Minibinder mutants against an XRE family transcriptional regulator from Phyllobacteriaceae

The target is an XRE family transcriptional regulator from Phyllobacteriaceae.

Target sequence: MSRASSVKMPENGGKSRKMPVDFTLFALFLEARRIHRGKSPTRVAREADVEVDAVFRAARGRDPGADEFLALCAWIGEEPALFFRKEVRHGQARCL

Starting binder design: SIKKAAKELLKLMIETMYRLLEKLKKLIKKGEGDEETEKKIKKLIKKLKQLNKLITSFKAEFDDDDDDDDEDIEAAEKYKKIFKKIIQ

Predicted structure:
Amino acid sequence: MSRASSVKMPENGGKSRKMPVDFTLFALFLEARRIHRGKSPTRVAREADVEVDAVFRAARGRDPGADEFLALCAWIGEEPALFFRKEVRHGQARCL
Amino acid sequence: SIKKAAKELLKLMIETMYRLLEKLKKLIKKGEGDEETEKKIKKLIKKLKQLNKLITSFKAEFDDDDDDDDEDIEAAEKYKKIFKKIIQ
Repeated sequence: MSRASSVKMPENGGKSRKMPVDFTLFALFLEARRIHRGKSPTRVAREADVEVDAVFRAARGRDPGADEFLALCAWIGEEPALFFRKEVRHGQARCL
Repeated sequence: SIKKAAKELLKLMIETMYRLLEKLKKLIKKGEGDEETEKKIKKLIKKLKQLNKLITSFKAEFDDDDDDDDEDIEAAEKYKKIFKKIIQ
């Protein structure tokens, strides 16, 4: 979207603001894809190049770590934005 | 046999989970933030959480079946009943 204002720089001054990820949703996708592909959590960790503990945390709906989240998104085959909380998906980031 | 029926039930639950997950993905990607779509998303997430728990529990209970017996028959029918409740 080429907004005329473009005042929404990627680092909109809110450097302390974290992008909230819905890890419950992420866990659902990770586990469904892993089970459908017939892979153990250890195989997932190996293929995504992450620690197996990160896979277990993600599967339980917990934050696996930022780098691990991105790697697991790639393994799942979905862009990270799919897993953002509804407030972020609907552009409510301006409500700082 | 019970072992064959259990494997068929597991396969059905996994395929159903995958189909629901794809439906959820489409709603999220197409969703415009309207209240009705968000309600559908919440309902699907709840079903998928319940289904994930059921599949995980089923696999743990039937993963190393030594024998088919009456306890396995009752357990398999119990899981089938729960599964049908989740997806209705």

Nothing here has been measured in a lab: the structures are computed, and each effect is called from a structure prediction model's own score for the interface.

The first mutant carries Leu48Phe, in the binder's second helix. Its predicted affinity is lower than the starting design's, so Leu48 stays. Leu48 packs against the target's Leu28. Phe48 keeps that contact and adds Ala32, but the binder's Ile45 loses its contact with the target's Leu25. The larger ring may gain its extra contact at a neighbor's expense.

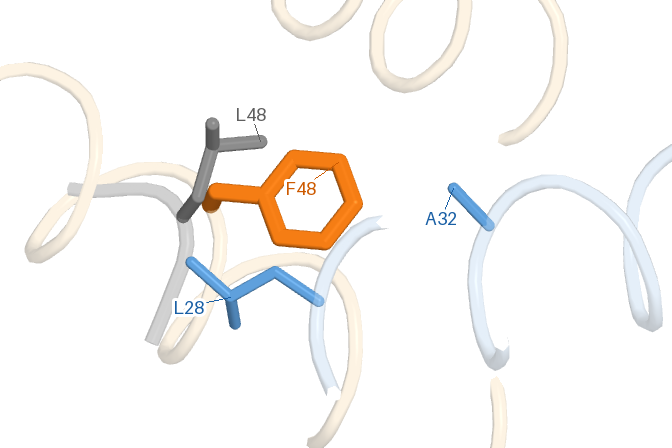
Close-up of Leu48Phe with target residues Leu28 and Ala32; the old side chain is gray, the new one orange and the target's residues blue. These views use one predicted model apiece and draw its polar contacts as dashes; the text counts only contacts that most of the models share.

Next comes Ile28Tyr, in the binder's first helix. Predicted affinity falls sharply, and the replacement is dropped. Ile28 sits against the target's Leu25 and Leu82, two purely hydrophobic side chains. With Tyr28, the model no longer settles on a reliable placement of the binder, so there are no new contacts to read. Tyrosine is probably too bulky, or too polar, for this spot.

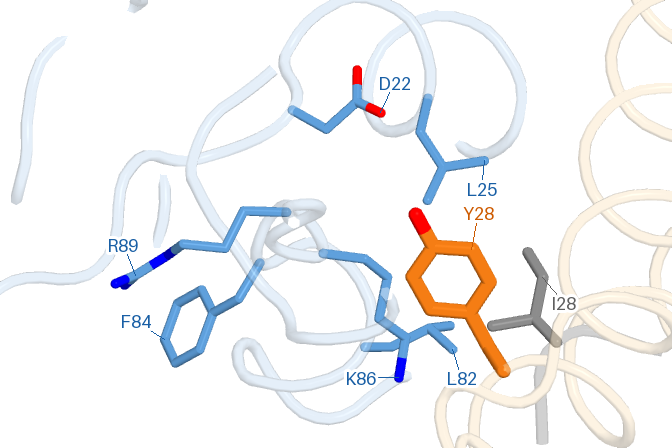
Close-up of Ile28Tyr, with target residues including Leu25, Leu82 and Arg89.

The same position is then given a small side chain, Ile28Thr. Again predicted affinity drops by a large margin, and Ile28 remains. Thr28 makes only glancing contact with the target's Leu25, Leu82 and Lys86, and the binder's Ile45 loses Leu25 as well. Threonine is shorter and more polar than isoleucine, which likely leaves the hydrophobic contact poorly filled.

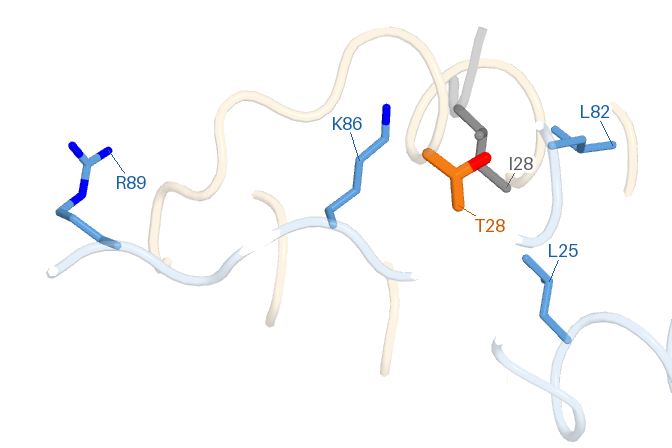
Close-up of Ile28Thr, with target residues Leu25, Leu82, Lys86 and Arg89.

Leu24Ala trims a side chain in the binder's first helix. Predicted affinity is essentially unchanged, and the replacement is not carried forward. Leu24 packs on the target's Phe29, while Ala24 has no lasting contact with the target. The model therefore seems to assign little value to this particular leucine contact.

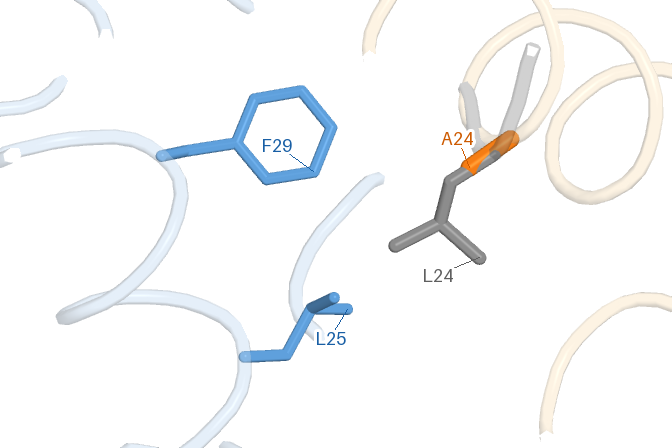
Close-up of Leu24Ala, with target residues Leu25 and Phe29.

Glu22Gln, also in the first helix, removes a negative charge. Predicted affinity rises, and this mutant becomes the best design so far. Glu22 has only a marginal contact with the target's Arg33, and Gln22 has no steady one. Losing an acid near an arginine would not normally be expected to help, and the contacts do not explain why it does here.

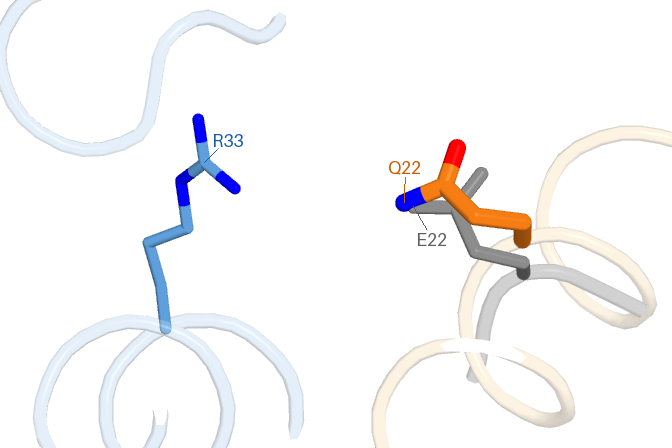
Close-up of Glu22Gln, with target residue Arg33.

With Gln22 in place, the next replacement is Tyr18Leu in the first helix. It leaves predicted affinity about where it was, so Tyr18 is kept. Tyr18 hydrogen-bonds to the target's Arg33 and packs on His36. Leu18 keeps the His36 contact but cannot make the hydrogen bond, and the binder's Ile28 loses its contact with the target's Arg89. Evidently the model does not lean heavily on that hydrogen bond.

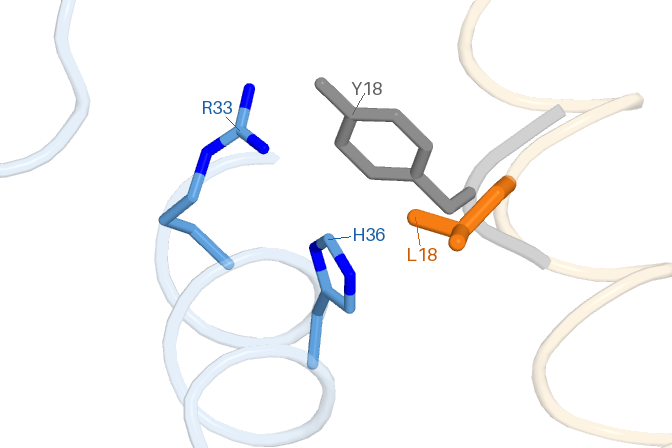
Close-up of Tyr18Leu, with target residues Arg33 and His36.

Leu24Asp returns to position 24, this time with a charged side chain. Predicted affinity is far lower than for the best design so far, which keeps Leu24. The binder loses its confident placement on the target. Alanine is tolerated here, so the missing leucine is unlikely to be the whole problem; a negative charge beside the hydrophobic Phe29 is the likelier one.

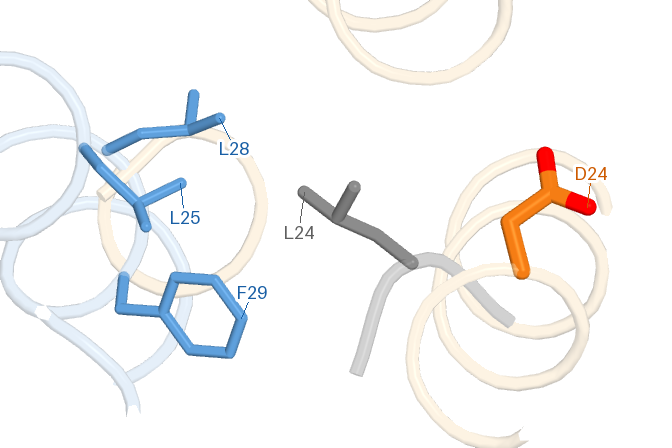
Close-up of Leu24Asp, laid onto the earlier design's pose, with target residues Leu25, Leu28 and Phe29.

Leu21Val shortens a hydrophobic side chain in the first helix. Predicted affinity rises again, and the double mutant Leu21Val/Glu22Gln is now the best design so far. Val21 still packs on the target's Phe29 and Ala32, just as Leu21 does. Elsewhere, the binder's Lys49 gains a contact with Leu28, while Ile28 loses one with Arg89. The slimmer side chain may simply suit the space better.

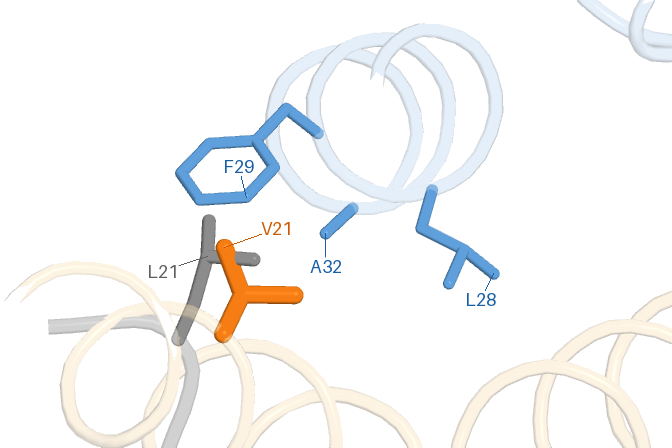
Close-up of Leu21Val, with target residues Leu28, Phe29 and Ala32.

Ile45Phe puts an aromatic ring in the second helix. Predicted affinity falls, and Ile45 stays. Ile45 packs on the target's Leu25 and Leu28; Phe45 keeps both and adds Thr24, but the binder's Lys49 loses Leu28. As with Leu48Phe, a larger ring brings an added contact without a predicted benefit.

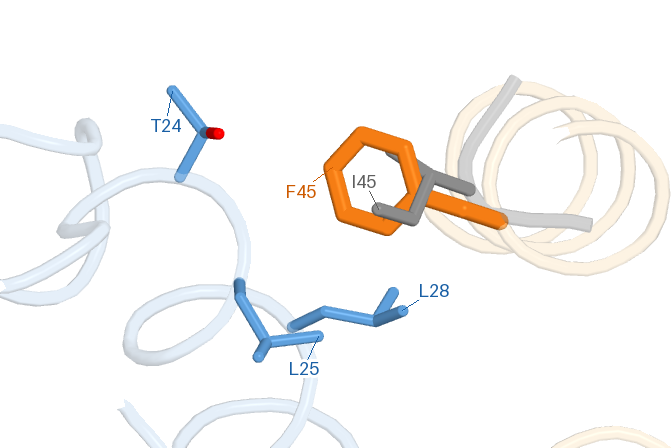
Close-up of Ile45Phe, with target residues Thr24, Leu25 and Leu28.

Two replacements come together in Gly33Ala/Leu48Asp, the first in the loop between the helices and the second in helix two. Predicted affinity falls sharply, and neither is kept. Gly33 has no steady contact with the target, whereas Leu48 packs on its Leu28. The mutant has no reliable pose. An aspartate facing a leucine is the more obvious suspect, but the pair is not separated.

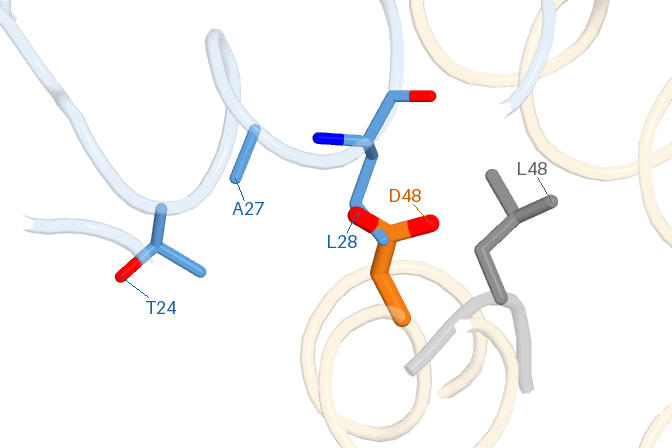
Close-up of Leu48Asp, laid onto the earlier design's pose, with target residues Thr24, Ala27 and Leu28.

Ile45Arg tries a long, positively charged side chain. Predicted affinity barely differs from that of the best design so far, and Ile45 is retained. Arg45 still packs on the target's Leu25 and Leu28, and it adds a salt bridge with Asp22 and a hydrogen bond to Thr24. Lys49 loses its Leu28 contact. The new polar contacts may only make up for what is lost.

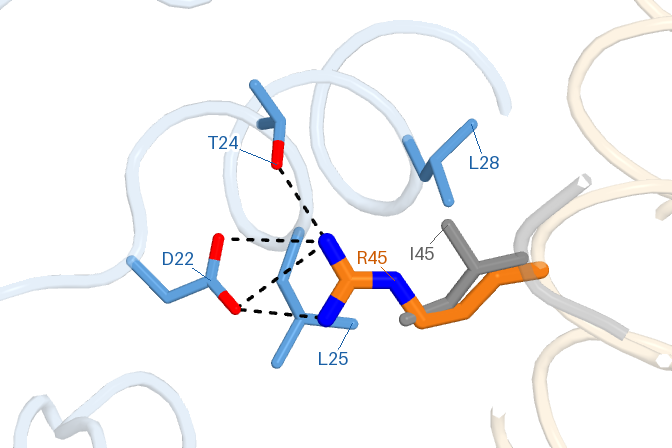
Close-up of Ile45Arg, with target residues Asp22, Thr24, Leu25 and Leu28.

Lys49Tyr replaces a charged side chain in the second helix with an aromatic one. Predicted affinity is lower, so the lysine remains. Both Lys49 and Tyr49 pack on the target's Leu28, and no other contact changes, so the contacts offer no explanation.

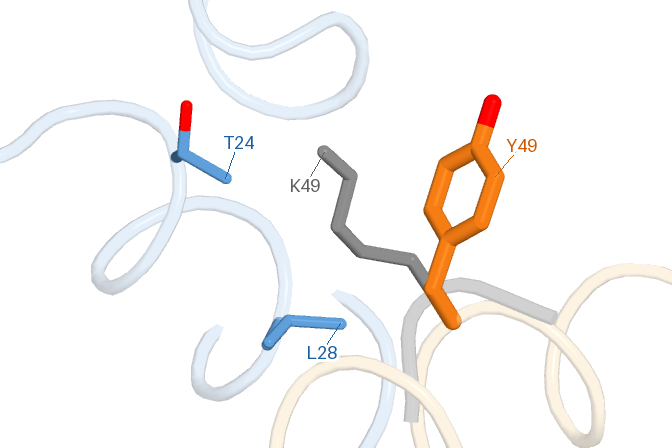
Close-up of Lys49Tyr, with target residues Thr24 and Leu28.

Lys59Arg swaps one positive charge for another, further along the second helix. Predicted affinity hardly moves, and Lys59 is kept. Lys59 has no steady contact with the target; Arg59 comes close to the target's Arg34, where like charges should repel. The binder's Ile45 also loses Leu28. Any cost appears too small to register.

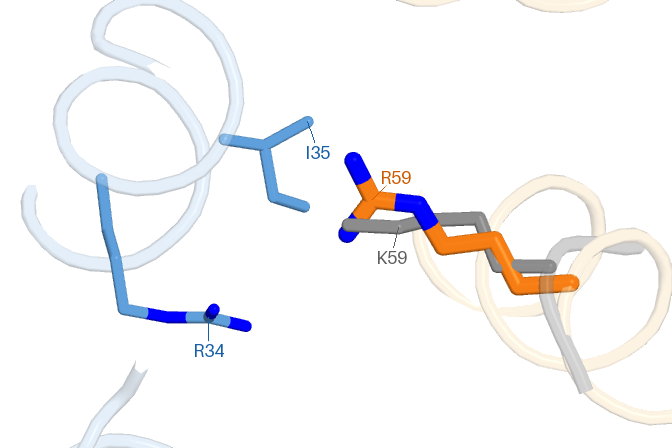
Close-up of Lys59Arg, with target residues Arg34 and Ile35.

Met17Gln/Val21Leu changes two neighboring contact positions in the first helix, restoring the original leucine at 21. Predicted affinity drops heavily, and both are rejected. Yet Gln17 still packs on the target's Ala32, and Leu21 still packs on Phe29 and Ala32. Glutamine's polarity may be unwelcome against alanine, but the mutant does not show how the loss is shared.

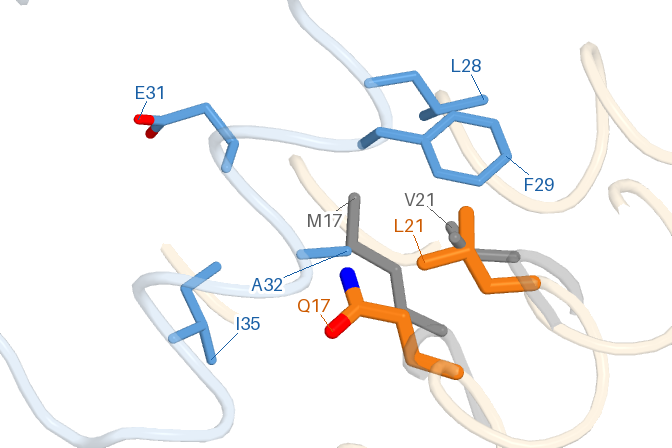
Close-up of Met17Gln/Val21Leu, with target residues Phe29, Glu31, Ala32 and others nearby.

Met17Phe/Ile45Gly enlarges a side chain in the first helix and removes one in the second. Predicted affinity rises, and the pair joins the best design so far. Phe17 keeps Met17's contact with the target's Ala32 and adds Glu31, while Tyr18 also gains Ala32. Gly45 keeps only a faint contact with Leu28. The aromatic ring may fill its site better than methionine, but the two effects cannot be told apart.

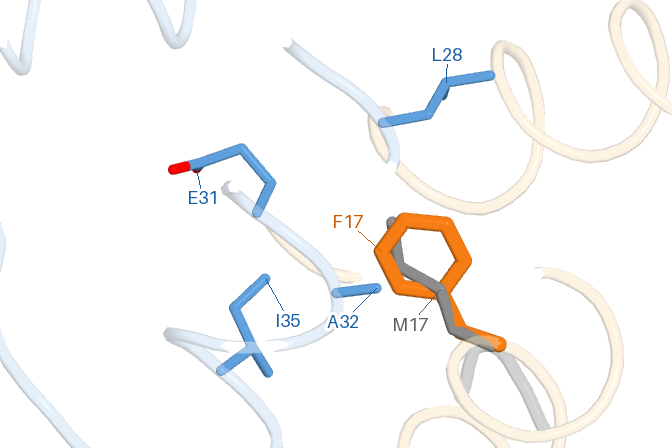
Close-up of Met17Phe, with target residues Leu28, Glu31, Ala32 and Ile35.

Glu38Arg reverses a charge near the start of the second helix. Predicted affinity is nearly the same, and Glu38 stays. Glu38 forms a salt bridge with the target's Arg94; Arg38 gives that up for a slight contact with Glu87, while the binder's Lys29 gains one with Leu82. The salt bridge seems to add little that the model cannot recover.

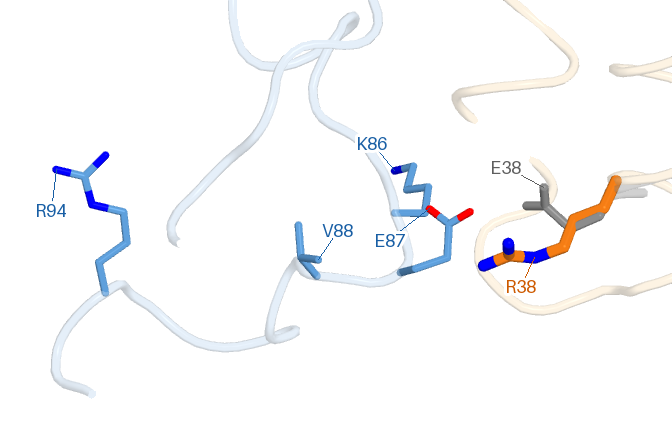
Close-up of Glu38Arg, with target residues Lys86, Glu87, Val88 and Arg94.

The overall best design therefore carries Met17Phe/Leu21Val/Glu22Gln/Ile45Gly. Its predicted affinity is far higher than the starting design's, and the model is confident of its interface.

Final design: SIKKAAKELLKLMIETFYRLVQKLKKLIKKGEGDEETEKKIKKLGKKLKQLNKLITSFKAEFDDDDDDDDEDIEAAEKYKKIFKKIIQ

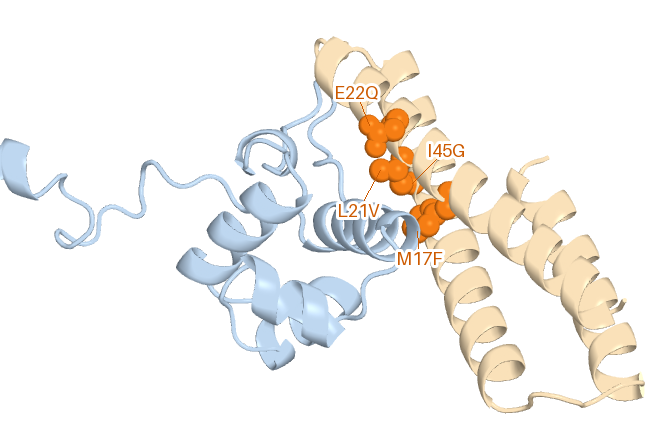
The whole final complex, with the target pale blue, the binder pale orange and the side chains that differ from the start shown as orange spheres.

What the predictions favor is a binder whose first helix lays hydrophobic side chains along the target's Leu25, Phe29, Ala32 and Leu82. Position 28 is the most demanding: isoleucine holds, while tyrosine and threonine both bring large predicted losses. Position 21 prefers valine to leucine. Position 17 probably favors phenylalanine and disfavors glutamine, though each was tried only alongside another change. Position 24 tolerates alanine but not aspartate. On the second helix, leucine is the best choice tried at 48, where phenylalanine is worse and aspartate probably harmful, and lysine is better than tyrosine at 49. Position 45 does not need a large hydrophobic side chain: arginine matches isoleucine, phenylalanine is worse, and glycine is accepted in a winning pair. The polar contacts of Tyr18 and Glu38 look dispensable one at a time. The main things to avoid are acids facing the target's hydrophobic side chains and the assumption that a bigger side chain with more contacts will raise predicted affinity.